# An antibody Fv against the helical face of a RelE/ParE toxin

The surface covered by this antibody Fv was a mostly helical patch of lysines, tyrosines and aspartates on a type II toxin-antitoxin RelE/ParE family toxin from Bacteroidota. All structures were modelled, so every effect on binding should be read as a prediction, not a measurement.

Target sequence: MKPKFEVVFLKQAIDFMASLDSKTKKKVYYNIDKAKLENDPKLFKKLSGEIWEFRTKYNGLQYRLLAFWDKTDKSETLVLSTHGIVKKTDKIPKADIEKATKIRAEYFDQKD

Starting Fv: VH: QITLKESGPTLVKPTQTLTLTCTFSGFSLSEPGVEVSWIRQPPGKALEWLASILGMFMKFYNPSLKSRLTVTKDTSKNQVVLTMTNMDPVDTATYYCARTDDNYFAYWGQGTLVTVSS VL: DIQMTQSPSSLSTSVGDRVTITCRASQDIRNNLAWYQQKPGKAPKLLIYDATNLASGVASRFSGSGSGTDFTFTISSLQPEDVATYFCQQGKDFPYTFGQGTKLEIK

In silico complex, binder last:
Amino acid sequence: MKPKFEVVFLKQAIDFMASLDSKTKKKVYYNIDKAKLENDPKLFKKLSGEIWEFRTKYNGLQYRLLAFWDKTDKSETLVLSTHGIVKKTDKIPKADIEKATKIRAEYFDQKD
Amino acid sequence: QITLKESGPTLVKPTQTLTLTCTFSGFSLSEPGVEVSWIRQPPGKALEWLASILGMFMKFYNPSLKSRLTVTKDTSKNQVVLTMTNMDPVDTATYYCARTDDNYFAYWGQGTLVTVSS
Amino acid sequence: DIQMTQSPSSLSTSVGDRVTITCRASQDIRNNLAWYQQKPGKAPKLLIYDATNLASGVASRFSGSGSGTDFTFTISSLQPEDVATYFCQQGKDFPYTFGQGTKLEIK
């Protein structure tokens, strides 16, 4: 089975994942793996502009990893996660979308 | 019926690389939620978790051994492989593979004793 | 790493007796604790998960209790086939860690 994309966790996303206990961390990774194999907006959905989100509901909380595509390499398609947030509600703060957008701009500026 | 079986060498010399294979029946490694772990037990000592592989791509390693461990899976053969580099006599142990349900080890292989000696 | 400390390290008692083994975690693990039985030359067998739940096919004389940092494993009436070493394991955080074990023998 071949994934539709590979996922790269940027610094703040790495830190977010490291903060989760084992059950929560596994649930988030399980849903990301499913999103690589299936088109399911419950798992991976466009949020705003160029920013997408991985979505996990677990034990009454919502875990969101903001992300963006890098399709510039013909040999592989990447999704890069900028950072994660924990929510009780469905809405993503505008500040987090702006943060992910800035990280995306920096990523592409440093990439030749 | 779920079964797991470890295979590989029973004697390894210091500095060599150990490769162990876990073969499964009764479930498929291709499913996203399937997790398999490696655990070892030195003679007369506590169990030590080594590594886990979850779904297609997620790997977790014991930080104290991470530089020496690689876990991979071959879904076509329903196998998981553990590689451990630079073996030392203190690594002598029975090595188990197990299916991990949530955060506990529900199904275990029989174990294989690996002796590291000159 | 979360350290798991078991007590006692060994125990010798009579058939029909109540057996109590304790496990202490170095930090709060909520209910993320399992108990295993291991007989000589055999792989561990899961008895209790999430601190209190019996695994499938496990006799009702086995039970677990506790949360947070202090956990107890109980055999209500010891049977001859219960001679084994018993281990706790925390599953809250990686690396998963085990207690050093309690060797149970019959007088």
């Amino acid at each position: 089975m071949k994934p539709k994309f590979e996922v790269v966790f940027l610094k703040q996303a790495i830190d977010f994942m490291a903060s989760l206990d084992s059950k929560t961390k596994k649930k988030v990774y399980y849903n990301i793996d499913k999103a690589k194999l299936e088109n399911d907006p419950k798992l991976f959905k466009k949020l705003s502009g160029e920013i997408w989100e991985f979505r996990t509901k677990y034990n009454g909380l919502q875990y969101r990893l903001l992300a963006f595509w890098d399709k510039t390499d013909k040999s592989e398609t990447l999704v890069l996660s900028t950072h994660g947030i924990v929510k009780k509600t469905d809405k993503i703060p505008k500040a987090d979308i702006e943060k992910a957008t800035k990280i995306r701009a920096e990523y592409f500026d440093q990439k030749d | 019926q779920i079964t797991l079986k470890e295979s590989g060498p029973t004697l390894v010399k210091p500095t060599q690389t150990l490769t162990l294979t876990c073969t499964f029946s009764g479930f498929s490694l291709s499913e996203p939620g399937v997790e398999v772990s490696w655990i070892r037990q030195p003679p007369g000592k506590a169990l030590e978790w080594l590594a886990s592989i979850l779904g297609m791509f997620m790997k977790f390693y014991n930080p104290s051994l991470k530089s020496r461990l690689t876990v991979t899976k071959d879904t076509s053969k329903n196998q998981v492989v553990l590689t451990m580099t630079n073996m030392d006599p203190v690594d002598t142990a029975t090595y188990y593979c197990a299916r991990t349900d949530d955060n506990y080890f529900a199904y275990w292989g029989q174990g294989t004793l690996v002796t590291v000696s000159s | 790493d979360i350290q798991m400390t078991q007590s006692p390290s060994s125990l010798s008692t009579s058939v029909g007796d109540r057996v109590t083994i304790t496990c202490r975690a170095s930090q709060d693990i909520r209910n993320n604790l399992a108990w295993y039985q291991q007989k000589p030359g055999k792989a561990p067998k899961l008895l209790i998960y999430d601190a209190t739940n019996l695994a499938s096919g496990v006799a009702s004389r086995f039970s677990g209790s506790g949360s947070g940092t202090d956990f107890t494993f109980t055999i209500s009436s010891l049977q001859p086939e219960d001679v084994a070493t018993y281990f706790c394991q925390q599953g809250k955080d990686f690396p998963y860690t085990f207690g050093q074990g309690t060797k149970l023998e019959i007088k």

Numbering is sequential along each chain. At the start, the light chain covered target Asp21 through Lys26, while the heavy chain extended from target Lys23 along the helix to Lys36.

## Around the target's lysines and the adjoining helix

The first candidate combined heavy-chain Phe60Ile and Asn103Phe, and it scored below the starting design. Phe60 had rested against target Tyr29, and Asn103 against target Lys23. The mutant could not be placed reliably, so a lost aromatic contact and crowding at the lysine were only possible explanations.

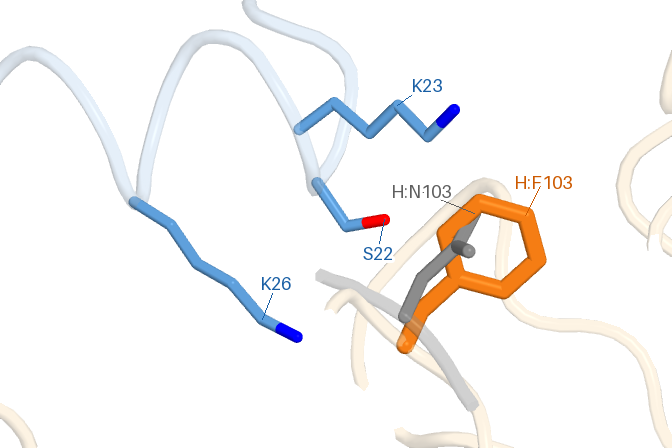
Heavy-chain Asn103Phe is shown with the old side chain in gray, the new one in orange, and target Ser22, Lys23 and Lys26 in blue. Here and below, any dashes link polar atoms that lie close in one sampled model; some don't hold up in repeat predictions, and the text doesn't count them.

Heavy-chain Gly55Leu, Phe60Asp and Thr100Arg, together with light-chain Asp50Glu, gave far lower predicted affinity than the start. No dependable pose emerged. Plausible costs included replacing the ring beside target Tyr29 with a charge, bringing arginine near target Lys26, and lengthening the acid that paired with target Lys23.

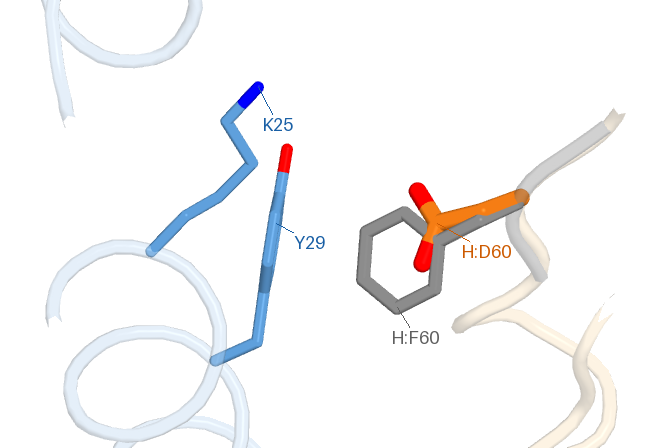
Heavy-chain Phe60Asp is laid onto the earlier pose beside target Lys25 and Tyr29.

With heavy-chain Gly33Phe and Phe57Lys, the modelled interface deteriorated. Gly33 had grazed target Tyr30, perhaps leaving little room for a ring, and Phe57 had packed against target Pro3, Asp33 and Lys36. A lysine there might have been repelled by target Lys36, but the new arrangement was too uncertain to tell.

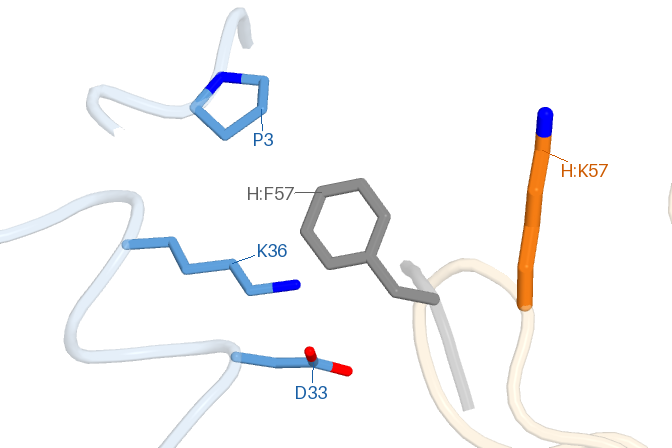
Heavy-chain Phe57Lys appears with target Pro3, Asp33 and Lys36.

Pairing heavy-chain Leu54Ile with light-chain Tyr96Phe made a poorer predicted binder than the start. Leu54 had lain against target Lys26, while Tyr96 had hydrogen-bonded to target Ser22 and Lys26. Removing the hydroxyl or moving the aliphatic branch could have hurt, though no trustworthy pose showed either effect.

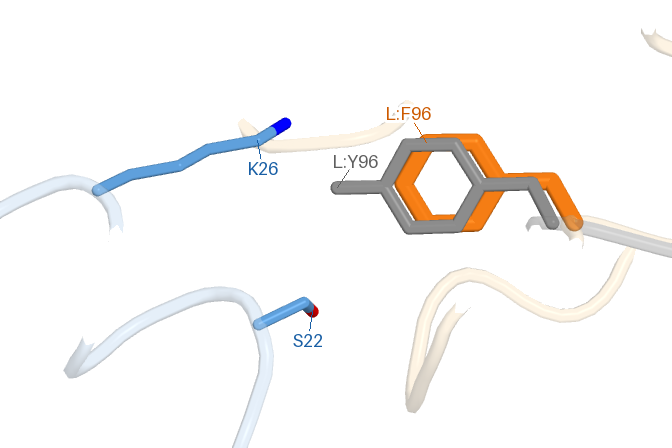
Light-chain Tyr96Phe is drawn beside target Ser22 and Lys26.

The candidate carrying heavy-chain Glu35Asp and light-chain Asn32Val scored below the start. Glu35 had formed a salt bridge with target Lys26, whereas Asn32 had only brushed target Lys23. Aspartate keeps the charge but is one carbon shorter and may have fallen out of reach, although the mutant's placement was unresolved.

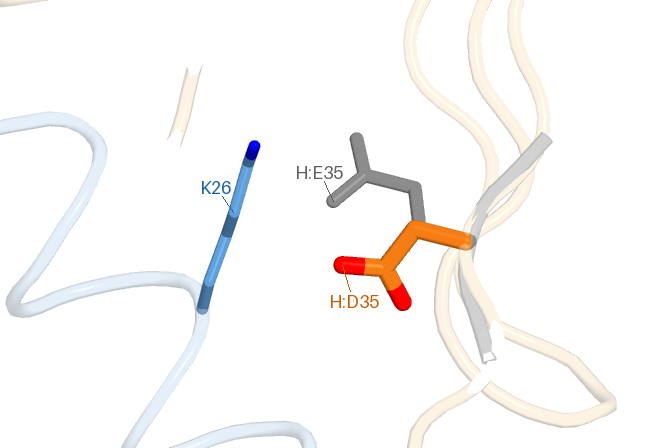
Heavy-chain Glu35Asp is superimposed on the earlier pose near target Lys26.

Four light-chain mutations, Asp50Leu, Asp93Gly, Phe94Gly and Tyr96Ile, together lowered predicted affinity. They removed the acid paired with target Lys23, the ring lying across target Ser22, Lys25 and Lys26, and the hydroxyl of Tyr96. Two glycines may also have loosened CDR-L3. The complex had no convincing pose, and the starting design remained the running best.

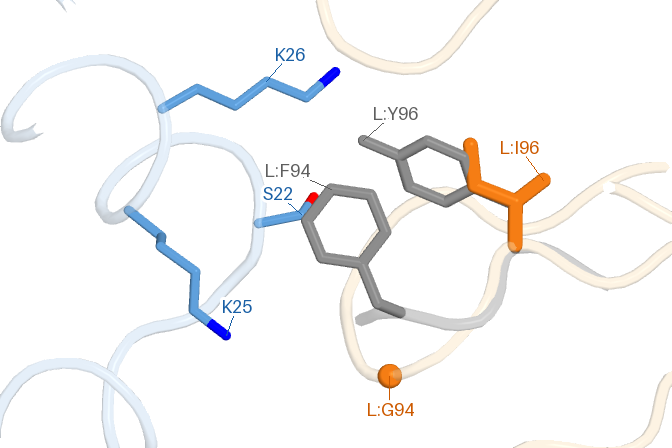
Light-chain Phe94Gly and Tyr96Ile are laid onto the earlier pose with target Ser22, Lys25 and Lys26.

Heavy-chain Asn103Val alone raised predicted affinity and became the running best. Valine packed against target Lys23 as asparagine had, and neighbouring heavy-chain Asp102 gained a salt bridge to that lysine. Meanwhile, heavy-chain Glu35 lost its packing against target Lys26, and light-chain Tyr96 its hydrogen bond to target Ser22. A small nonpolar group probably suited the lysine's hydrocarbon stem, where the earlier phenylalanine may have been too bulky.

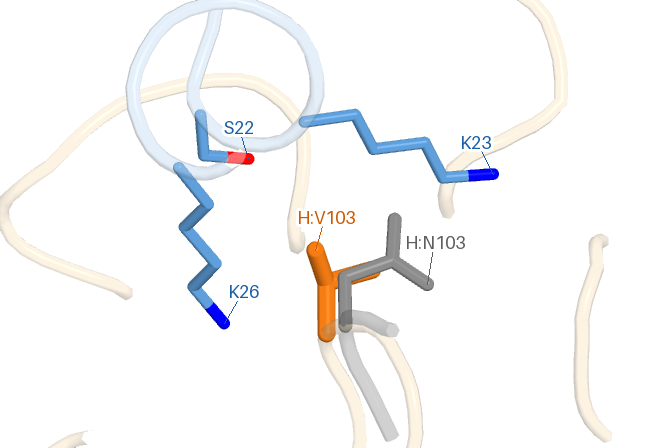
Heavy-chain Asn103Val is shown among target Ser22, Lys23 and Lys26.

On that background, heavy-chain Glu35Arg produced a far poorer predicted binder. Glutamate had still been salt-bridged to target Lys26, so the reversal presumably turned attraction into repulsion, though no reliable pose confirmed it. Glu35 was kept.

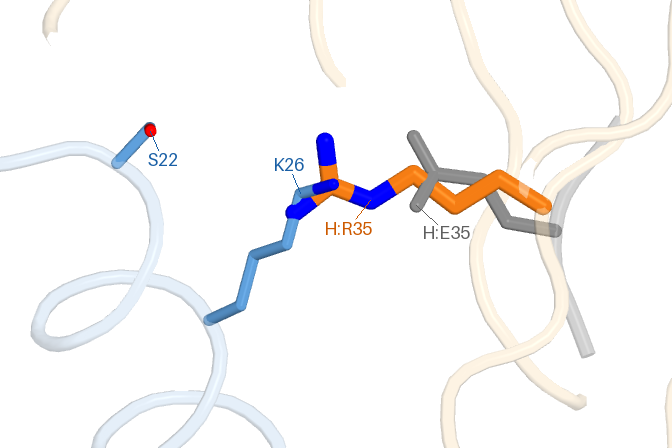
Heavy-chain Glu35Arg is overlaid on the earlier pose beside target Ser22 and Lys26.

## CDR-H1 and CDR-H2 along the helix

Heavy-chain Met56Lys left predicted affinity about the same and was not retained. Methionine had packed against target Leu37, whereas lysine hydrogen-bonded to the backbone of target Met1. The polar contact apparently just compensated for the nonpolar one.

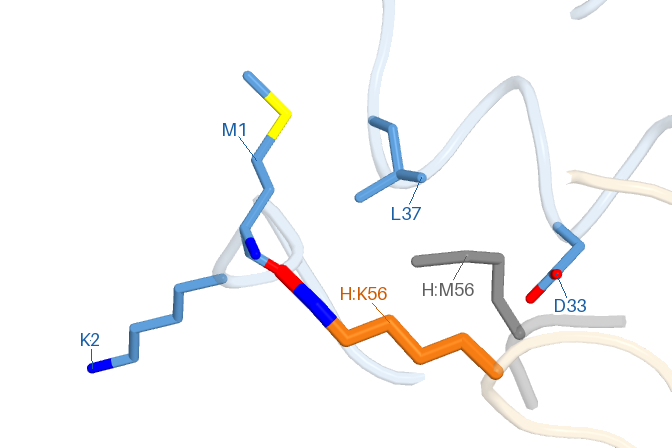
Heavy-chain Met56Lys appears with target Met1, Lys2, Asp33 and Leu37.

With heavy-chain Pro32Leu and Leu54Tyr, the modelled interface improved greatly, and both were carried forward. Proline had contacted only target Tyr30, but leucine also reached Asp33 and Lys34. Tyr54 kept the packing against target Lys26, added a hydrogen bond to its backbone, and met target Tyr29. Elsewhere, heavy-chain Val103 picked up target Ser22, while light-chain Gly91 lost its backbone hydrogen bond to that serine. Fuller coverage of the helix probably explained the gain, but neither mutation was tested alone.

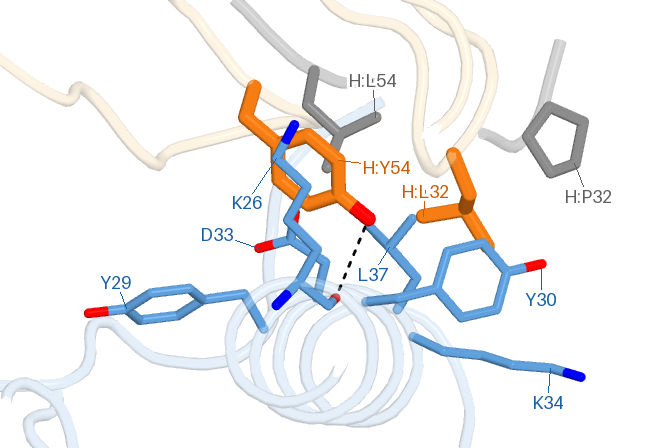
Heavy-chain Pro32Leu and Leu54Tyr are drawn against target Lys26, Tyr29, Tyr30, Asp33, Lys34 and Leu37.

The candidate with heavy-chain Met56Leu and light-chain Lys92Tyr scored above the running best and replaced it. Leu56 preserved the packing against target Asp33 and Leu37 and the backbone hydrogen bond to Asp33. Tyr92 likewise stayed against target Asp21, its backbone still bonded to target Ser22. Light-chain Asn32 exchanged a hydrogen bond to target Lys23 for packing. These nearly unchanged contacts did not explain the improvement.

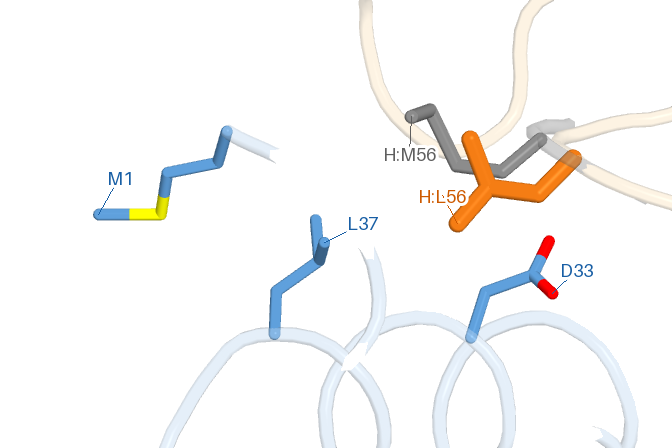
Heavy-chain Met56Leu is shown near target Met1, Asp33 and Leu37.

Heavy-chain Phe57Asp with light-chain Asp93Ser gave higher predicted affinity, and both were kept. Phe57 had by then been lying against target Phe9, Ile32, Asp33 and Lys36. Aspartate traded that packing for a salt bridge to Lys36, despite the like charges of target Glu6 and Asp33 nearby, and heavy-chain Leu56 gained contact with the same lysine. Light-chain position 93 only skimmed the target before and after. The salt bridge was a plausible cause, but its effect could not be separated from the serine's.

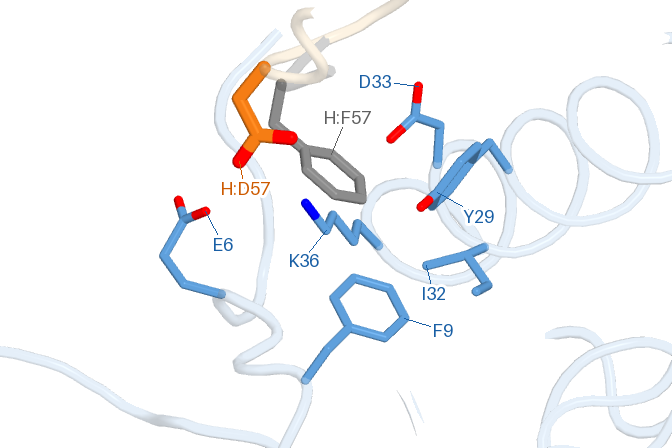
Heavy-chain Phe57Asp appears among target Glu6, Phe9, Tyr29, Ile32, Asp33 and Lys36.

## Where the two chains meet over Ser22 and Lys26 of the target

Heavy-chain Thr100Val scored about level with the running best and was set aside. Threonine and valine are similar in shape, and both made only glancing contact with target Lys26, suggesting that the hydroxyl contributed little.

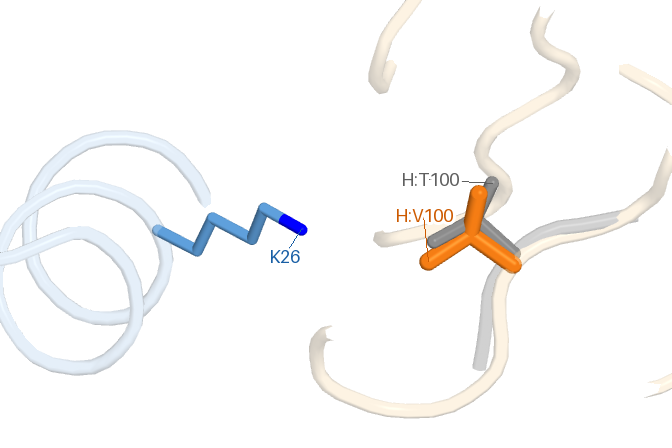
Heavy-chain Thr100Val is drawn next to target Lys26.

Light-chain Ala55Gln and Tyr96Trp made no appreciable difference to predicted affinity, so the running best stood. Neither residue at position 55 engaged the target consistently. Tryptophan kept the packing against target Ser22 and hydrogen-bonded to it, while packing replaced the hydrogen bond to target Lys26. It looked like an even exchange.

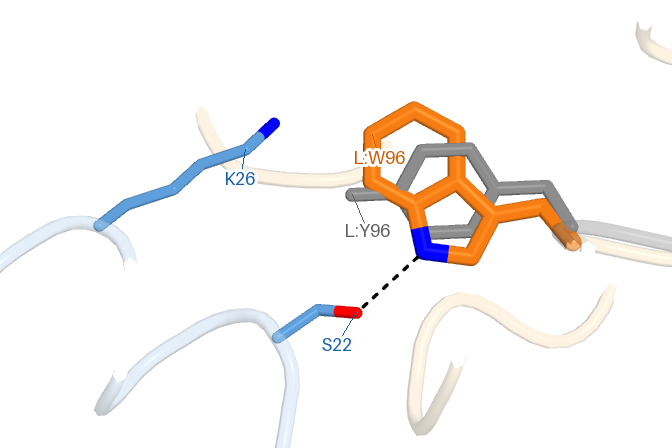
Light-chain Tyr96Trp is shown with target Ser22 and Lys26.

Combining heavy-chain Met58Val and Thr100Val with light-chain Phe94Tyr and Tyr96Trp yielded a better predicted binder, and all four were adopted. Val58 maintained contact with target Tyr29, and Val100 remained at the fringe of target Lys26. Tyr94 added target Ser22 to its packing against Lys25, while Trp96 hydrogen-bonded to target Ser22 instead of Lys26. The earlier neutral results with Val100 and Trp96 pointed toward Val58, Tyr94 or a joint effect, without settling which.

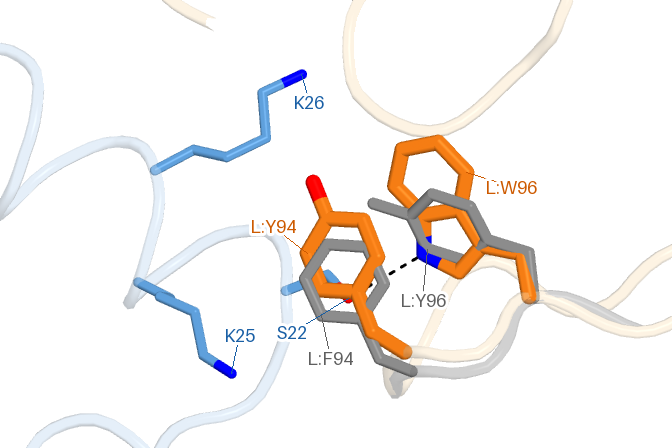
Light-chain Phe94Tyr and Tyr96Trp appear beside target Ser22, Lys25 and Lys26.

## The whole interface

That candidate was the overall best, with a confidently modelled interface and far higher predicted affinity than the start. It carried heavy-chain Pro32Leu, Leu54Tyr, Met56Leu, Phe57Asp, Met58Val, Thr100Val and Asn103Val, plus light-chain Lys92Tyr, Asp93Ser, Phe94Tyr and Tyr96Trp.

Final Fv: VH: QITLKESGPTLVKPTQTLTLTCTFSGFSLSELGVEVSWIRQPPGKALEWLASIYGLDVKFYNPSLKSRLTVTKDTSKNQVVLTMTNMDPVDTATYYCARVDDVYFAYWGQGTLVTVSS VL: DIQMTQSPSSLSTSVGDRVTITCRASQDIRNNLAWYQQKPGKAPKLLIYDATNLASGVASRFSGSGSGTDFTFTISSLQPEDVATYFCQQGYSYPWTFGQGTKLEIK

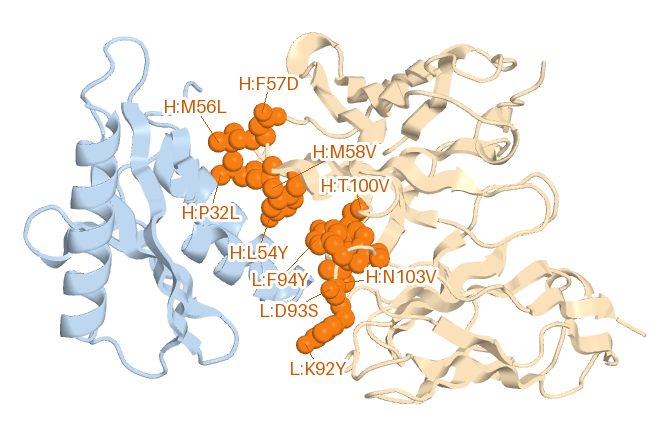
The final complex is shown with the target in pale blue, the binder in pale orange, and side chains that differ from the start as orange spheres.

The predictions favored matched charges at one end of this patch: heavy-chain Glu35 for target Lys26, heavy-chain Asp102 and light-chain Asp50 for target Lys23, and light-chain Arg30 for target Asp21. Around target Ser22, they favored aromatics at light-chain positions 94 and 96, backbone hydrogen bonds from light-chain position 92, and a compact nonpolar residue at heavy-chain position 103.

Along the helix, the preferred heavy chain offered leucines at 32 and 56 toward target Asp33 and Leu37, with Tyr54, Val58 and Phe60 around target Tyr29. Heavy-chain position 57 accepted an acid, although its salt bridge was not among the final contacts.

The clearest thing to avoid was a positive charge at heavy-chain position 35. Less certainly, because those mutations came in groups, the predictions also argued against shortening that glutamate, losing the heavy-chain Phe60 ring, or stripping the light chain of Asp50 and its CDR-L3 aromatics.